Editing a nanobody against a DUF2564 family protein

How can a few antibody loops hold a surface that mixes charged groups with greasy ones? The target, a DUF2564 family protein from Aquibacillus, offers an amino-terminal loop beside helices bearing acidic, aromatic and aliphatic side chains. Polar groups there need partners to replace their water, while nonpolar groups need a close fit.

Target sequence: MERHSVHDAISAVKDAQKWVEEAQSNANGYTEAQNHLNFAEELLSNAQVEYGNIQDKRELQHASDLLRLLQETQQSNRTQ

Starting nanobody: QVQLQESGGGLVQTGGSLRLSCKASGRTSSIKIMAWSRQAPGKQREFVASIYWGGDPTYYSGSVKGRFTVSRDNAKETVYLQMNDLKPEDSAVYYCAAKESLSFPPSSDNYDYWGRGTQVTVSS

Numbering runs sequentially along each chain and follows no antibody scheme. All structures and binding outcomes here come from computation, with nothing measured.

The nanobody's first binding loop, CDR1, lies along the target's amino terminus. CDR2 reaches from there to target Asp8 and the helix carrying Phe39, which CDR3 also meets. Each variant is compared with the working design, the best so far, and edited residues are always the binder's.

1. The first edit puts tyrosine in place of Ser30, a CDR1 residue that only grazes target Met1 and Glu2. This variant is predicted to show stronger binding than the starting design. The ring packs against both residues, and binder Ser29 gains a backbone hydrogen bond with target Arg3, although binder Leu102 loses contact with target Leu43. The larger side chain probably covers surface that serine could hardly reach. Tyr30 enters the working design.

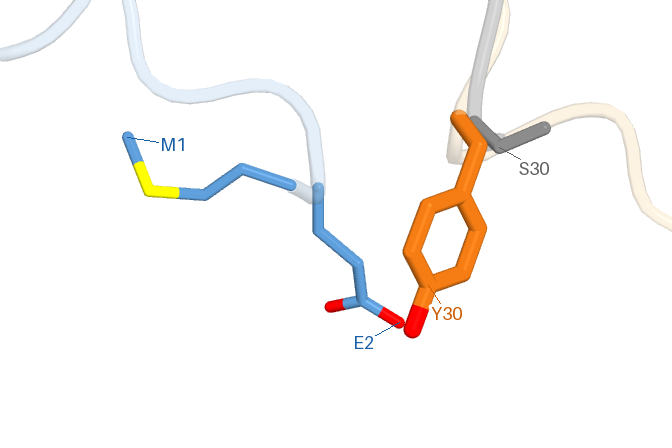
Tyrosine in place of Ser30 beside target Met1 and Glu2, with the old side chain gray, the new one orange and target residues blue. Only one of the repeated predictions is pictured each time, with dashes for its possible hydrogen bonds; only those that persist from model to model count as bonds in the text.

2. Tyrosine goes in place of Pro106, a CDR3 residue with no steady target contact. This form of the binder is predicted to grip the target far less tightly. No reliable pose emerges, and lost contacts cannot explain the result. Removing proline's backbone constraint may unsettle the loop in this particular sequence. Pro106 stays.

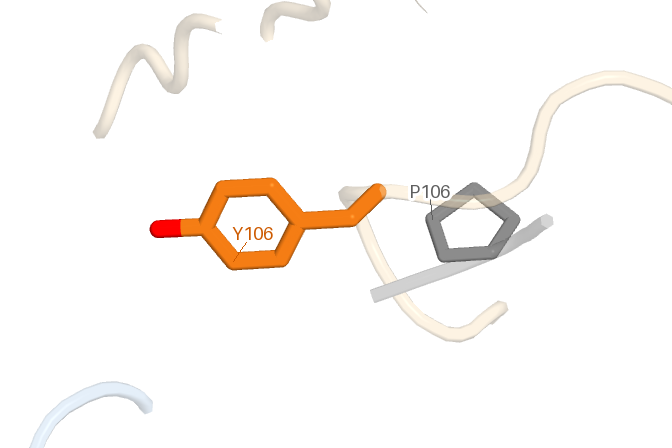
Tyrosine in place of Pro106, with no target residue near enough to draw.

3. Isoleucine goes in place of Phe104, whose CDR3 ring only brushes target His36 in the working design. The expected effect on binding is a large reduction. The complex cannot be modelled with confidence. So light a contact hardly accounts for this, but the flat ring may support the loop's shape in a way that branched isoleucine cannot. Phe104 stays.

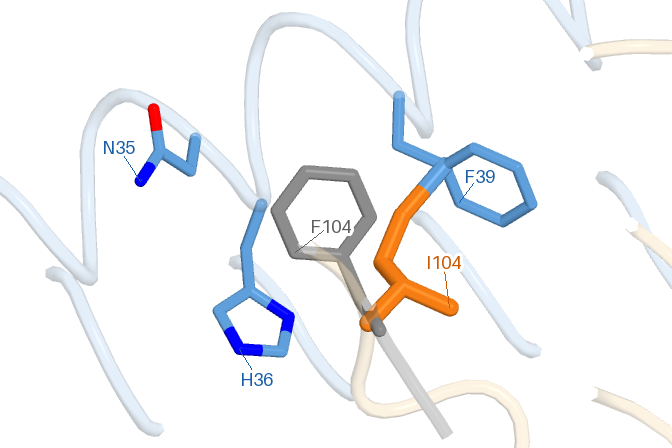
Isoleucine in place of Phe104, with target Asn35, His36 and Phe39.

4. This variant has serine in place of Tyr30, glycine in place of Asp56, valine in place of Pro57 and aspartate in place of Ser108. Tyr30 covers target Met1 and Glu2, while Ser108 has no steady partner. In CDR2, Asp56 hydrogen-bonds to target Asn46 near the like charge of Glu42, and Pro57 rests on target Phe39 and Glu42. The variant is predicted to bind far more weakly. Its placement is uncertain. Lost packing and a looser CDR2 are plausible causes, but the four edits cannot be separated, and none is kept.

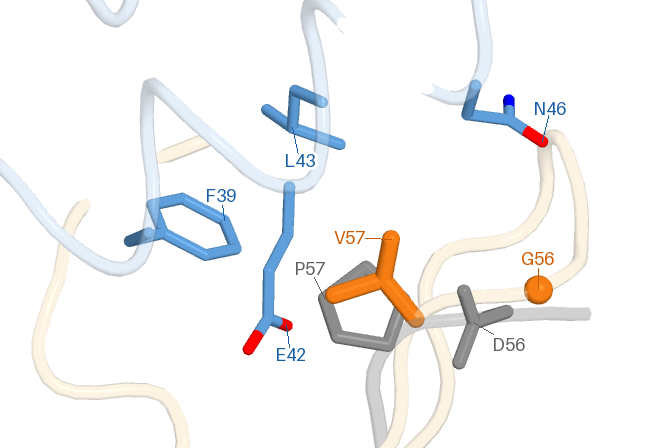
Valine in place of Pro57 and glycine in place of Asp56, with target Phe39, Glu42, Leu43 and Asn46.

5. Histidine goes in place of Tyr30, which lies against target Met1 and Glu2, and isoleucine in place of Tyr59, a CDR2 residue resting on target Phe39. This form is predicted to hold the target much less tightly. It finds no dependable pose. Both edits shrink a packing side chain, and either could be responsible. Both tyrosines remain.

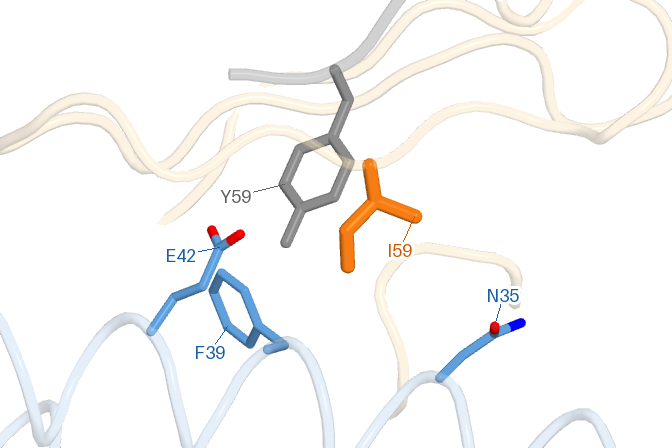
Isoleucine in place of Tyr59, with target Asn35, Phe39 and Glu42.

6. Glutamate goes in place of Lys32, the CDR1 residue that packs against target Asp8 and forms a salt bridge with it. What this does to predicted binding is reduce it sharply. The nanobody adopts a different pose, with Glu32 hydrogen-bonded to target His62 and pressed against the like charge of Asp65. Reversing the charge probably turns attraction to Asp8 into repulsion, disfavoring the original site. Lys32 stays.

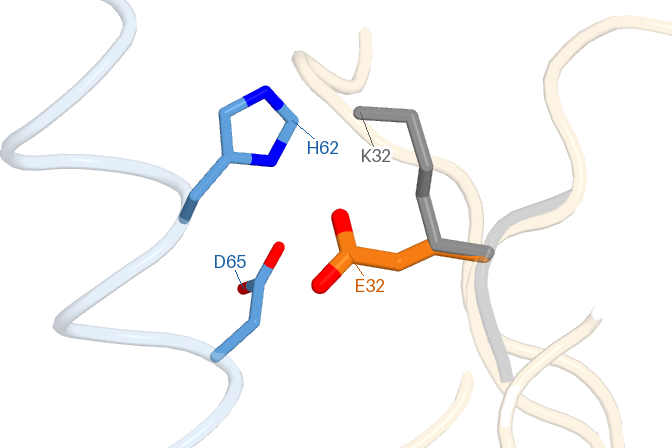
Glutamate in place of Lys32, with target His62 and Asp65.

7. Glycine goes in place of Tyr52 and methionine in place of Trp53. Both CDR2 rings hydrogen-bond to target Asp8; Tyr52 also packs on target Asp8 and Leu43, and Trp53 on target Arg3, His4 and Ser5. This variant is expected to show much weaker binding. No convincing complex results. The pair removes two hydrogen-bond donors and much ring surface, probably leaving Asp8 poorly satisfied. Neither edit is kept.

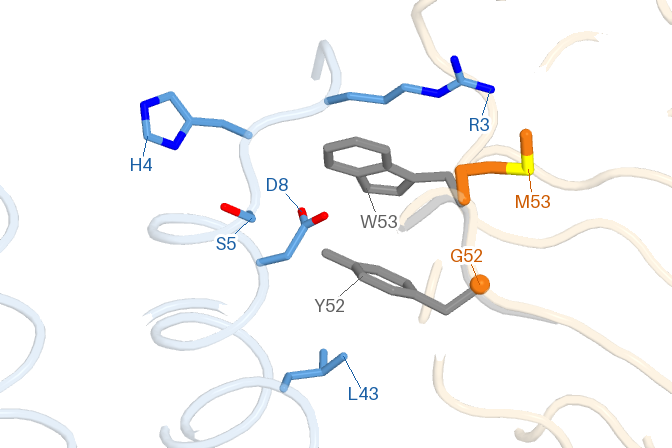
Methionine in place of Trp53 and glycine in place of Tyr52, with target Arg3, His4, Ser5, Asp8 and Leu43.

8. Tyrosine goes in place of Ile31, whose backbone hydrogen-bonds to target Arg3, and arginine in place of Phe104, which grazes target His36. This form is expected to grip far less tightly. Its pose is unresolved. Tyrosine may crowd CDR1, or arginine may bring charge to a spot suited to a neutral ring. The working design is unchanged.

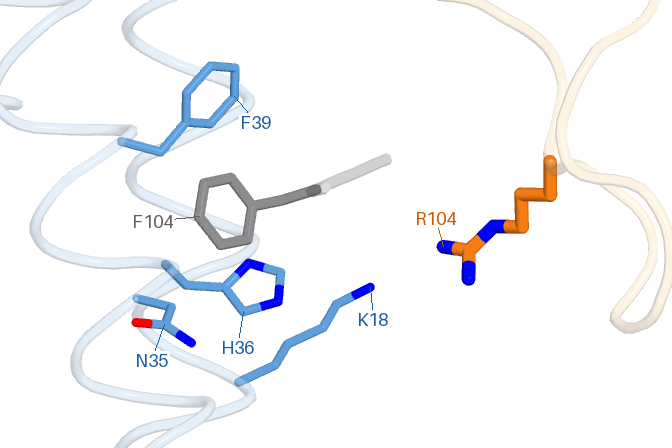
Arginine in place of Phe104, with target Lys18, Asn35, His36 and Phe39.

9. This variant has asparagine in place of Ser29, valine in place of Ile31, threonine in place of Asp56 and tyrosine in place of Pro106. Ser29 and Ile31 bond to target Arg3 through their backbones, Asp56 bonds to target Asn46 near Glu42, and Pro106 has no steady contact. The predicted effect is to improve binding. The Arg3 bonds persist, and Asn29 adds packing and a hydrogen bond to target Glu2. Thr56 still bonds to Asn46, without an acid facing Glu42. Tyr106 hydrogen-bonds to target Glu32 and packs on it and Asn35. Binder Phe104 now reaches target Trp19 and Glu32, and binder Leu102 regains target Leu43. Added contacts and relieved repulsion may both help. Since Tyr106 alone fared badly, its effect evidently depends on the accompanying edits. All four are carried forward.

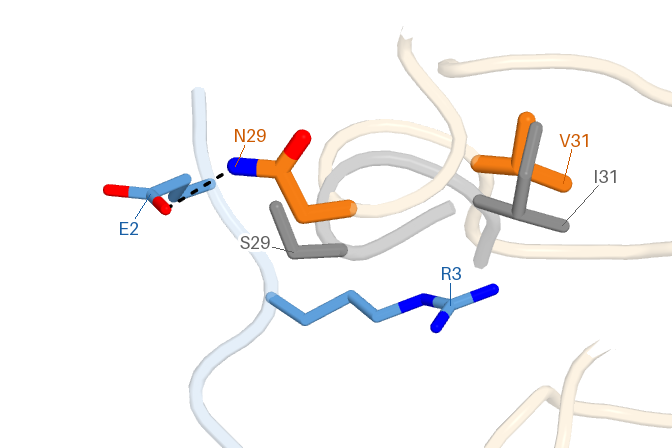
Asparagine in place of Ser29 and valine in place of Ile31, with target Glu2 and Arg3.

10. Phenylalanine goes in place of Tyr52, which bonds to target Asp8 and packs on it and Leu43. Threonine goes in place of Pro57, which lies against target Phe39, Glu42 and Leu43. The variant is expected to bind far more weakly. It has no trustworthy pose. Phenylalanine lacks the hydroxyl that bonds to Asp8, and threonine lacks proline's rigid ring, so either loss could matter. Both edits are dropped.

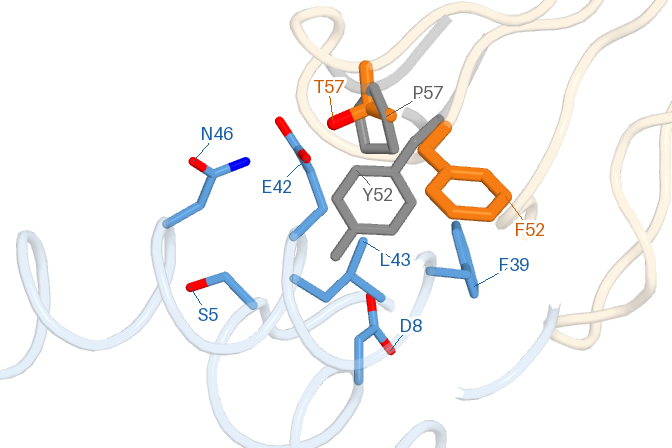
Phenylalanine in place of Tyr52 and threonine in place of Pro57, with target Ser5, Asp8, Phe39, Glu42, Leu43 and Asn46.

11. In CDR3, tyrosine goes in place of Ser103, which skims target Asp15 and His36, and tryptophan in place of Tyr106, which engages target Glu32 and Asn35. This form is predicted to grip the target more tightly. Trp106 keeps a hydrogen bond to Glu32 and spreads across target Asn35, His36 and Phe39. Tyr103 merely brushes target Trp19, and binder Lys32 loses a bond to the backbone of target Met1. The broader indole ring is a plausible source of the gain, though neither edit is tested alone. Both join the working design.

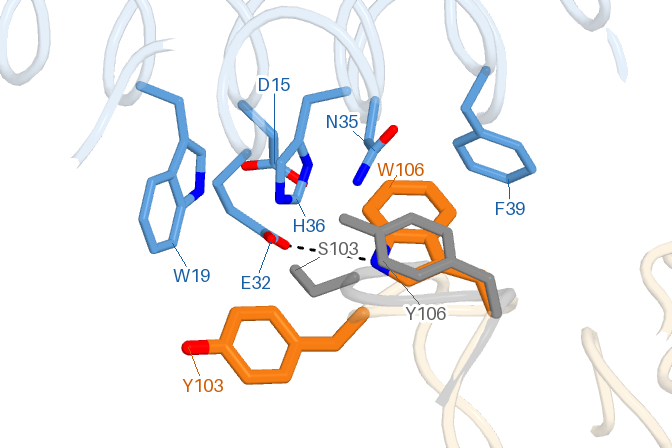
Tryptophan in place of Tyr106 and tyrosine in place of Ser103, with target Asp15, Trp19, Glu32, Asn35, His36 and Phe39.

12. This variant has serine in place of Tyr30, glutamine in place of Tyr52, phenylalanine in place of Leu102 and leucine in place of Phe104. Tyr30 covers target Met1 and Glu2, and Tyr52 meets target Asp8 and Leu43. Leu102 fits against target Asp8, Phe39 and Leu43, and Phe104 against target Trp19, Glu32 and His36. The expected result is a steep drop in binding. No pose is assigned with confidence. Packing changes in all three loops, so no single cause can be named. Nothing is kept.

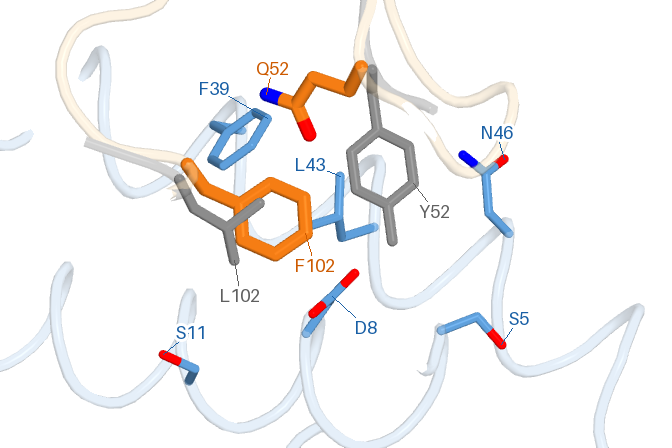
Phenylalanine in place of Leu102 and glutamine in place of Tyr52, with target Ser5, Asp8, Ser11, Phe39, Leu43 and Asn46.

13. Arginine goes in place of Tyr59 and lysine in place of Leu102. Both old residues touch target Phe39, and Leu102 also meets target Asp8 and Leu43. This variant is predicted to show far weaker binding. The modelled arrangement is unreliable. Despite the nearby acid, two charges against a largely nonpolar patch probably cost too much to strip of water. Tyr59 and Leu102 remain.

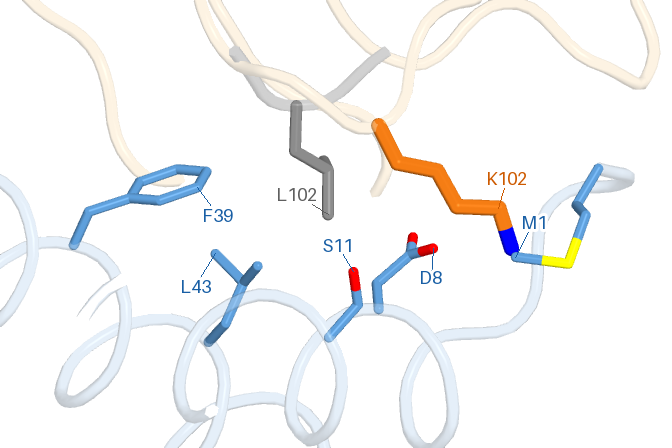
Lysine in place of Leu102, with target Met1, Asp8, Ser11, Phe39 and Leu43.

14. Here serine goes in place of Tyr52, methionine in place of Thr56, leucine in place of Pro57 and tryptophan in place of Phe104. The old CDR2 residues together meet target Asp8, Phe39, Glu42, Leu43 and Asn46, while Phe104 lies on target Trp19, Glu32 and His36. This form is expected to grip much less tightly. No clear binding mode appears. Lost side-chain hydrogen bonds or ill-fitting bulk could each contribute. All four edits are discarded.

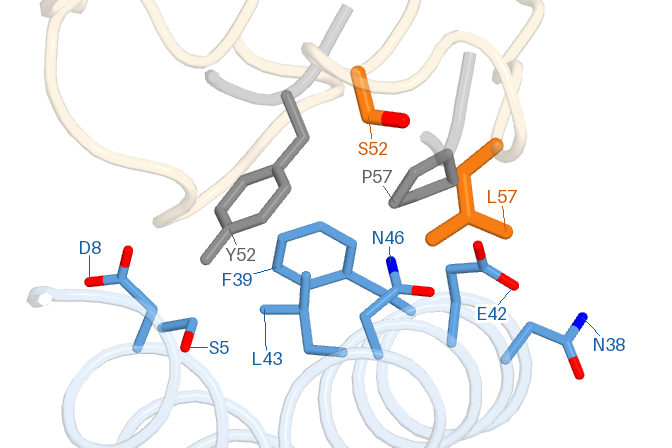
Leucine in place of Pro57 and serine in place of Tyr52, with target Ser5, Asp8, Asn38, Phe39, Glu42, Leu43 and Asn46.

15. Asparagine goes in place of Thr56, which hydrogen-bonds to target Asn46, and phenylalanine in place of Tyr59, which rests on target Phe39. What this does to predicted binding is essentially nothing. Asn56 makes the same kinds of bonds, and Phe59 preserves the ring contact. This suggests that the hydroxyl at position 59 is dispensable and that either neutral polar residue serves at 56. The working design stays as it is.

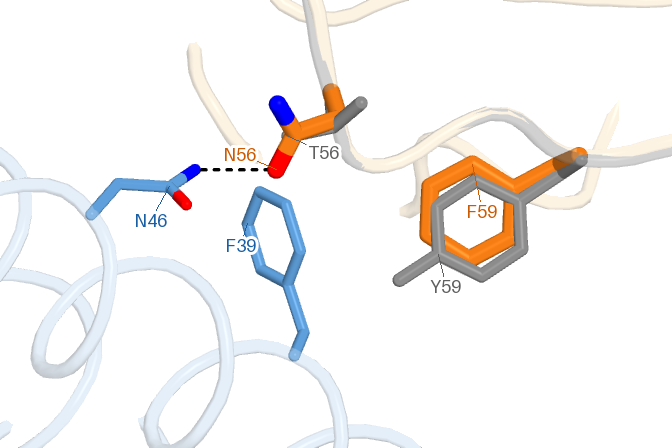
Asparagine in place of Thr56 and phenylalanine in place of Tyr59, with target Phe39 and Asn46.

16. This variant has tyrosine in place of Thr28, tryptophan in place of Tyr59, phenylalanine in place of Tyr103 and serine in place of Phe104. Thr28's backbone bonds to target Arg3, Tyr59 rests on target Phe39, Tyr103 grazes target Trp19, and Phe104 packs on target Trp19, Glu32 and His36. The variant is predicted to bind far more weakly. Tyr28 adds packing on Arg3 and binder Trp106 on Glu32, while Trp59 and Phe103 keep their predecessors' contacts. Ser104, however, only skims Glu32. The salt bridge from binder Glu77 to Arg3 disappears, as does the packing of binder Asn29 on target Glu2 and binder Leu102 on target Leu43. Losing the Phe104 ring is a likely contributor, though not isolated here. No edit is kept.

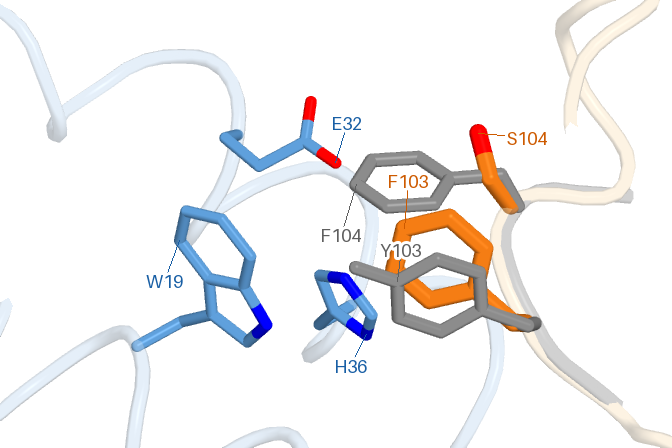
Serine in place of Phe104 and phenylalanine in place of Tyr103, with target Trp19, Glu32 and His36.

17. Lysine goes in place of Tyr30, which covers target Met1 and Glu2. This form is predicted to grip the target about as tightly. Lys30 packs on Glu2 alone, with no salt bridge seen. Its long chain and positive charge near the acid may offset the lost Met1 contact. Tyr30 is retained.

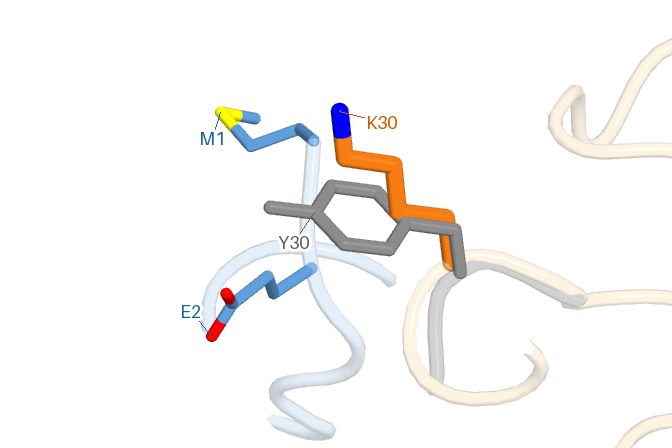
Lysine in place of Tyr30, with target Met1 and Glu2.

18. Glutamine goes in place of Tyr59, the ring resting on target Phe39. The expected effect is to reduce binding. Gln59 hardly reaches Phe39. Binder Ile33 now packs there and binder Tyr103 on target Trp19, but binder Phe104 leaves Trp19 and binder Asn29 stops packing on target Glu2. A flexible amide probably covers Phe39 less well than a ring does. Tyr59 stays.

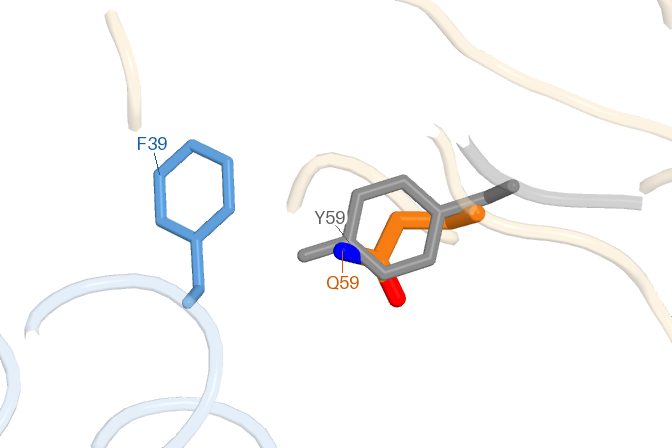
Glutamine in place of Tyr59, with target Phe39.

The best design overall is variant 11, which differs from the start by Asn29, Tyr30, Val31, Thr56, Tyr103 and Trp106. Its interface is modelled with confidence, and it is predicted to bind far better than the starting nanobody.

Final sequence: QVQLQESGGGLVQTGGSLRLSCKASGRTNYVKIMAWSRQAPGKQREFVASIYWGGTPTYYSGSVKGRFTVSRDNAKETVYLQMNDLKPEDSAVYYCAAKESLYFPWSSDNYDYWGRGTQVTVSS

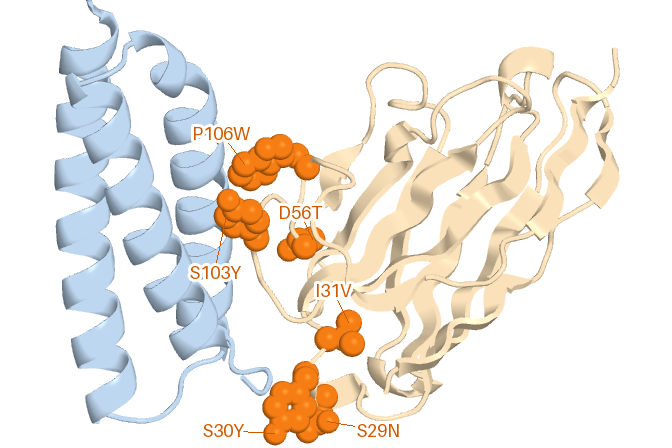
The whole final complex, with the target pale blue, the binder pale orange and side chains that differ from the start as orange spheres.

The predictions favor a binder that surrounds target Asp8 with a positive charge at position 32 and hydrogen-bonding rings at 52 and 53. Along the target's amino terminus, they favor CDR1 backbone bonds to Arg3 and a long side chain, tyrosine or lysine, at 30. Around target Phe39 and Leu43, they favor nonpolar packing from binder Pro57, Leu102 and tyrosine or phenylalanine at 59, with a neutral polar residue at 56 facing target Asn46. Toward target Trp19, Glu32 and His36, they favor binder Phe104 and, given suitable accompanying edits, a hydrogen-bonding ring such as tryptophan at 106. The clearest things to avoid are an acid at 32, isoleucine at 104 and glutamine at 59. Replacing binder Tyr52, Trp53, Pro57 or Leu102 also looks risky, although that evidence comes only from combined edits.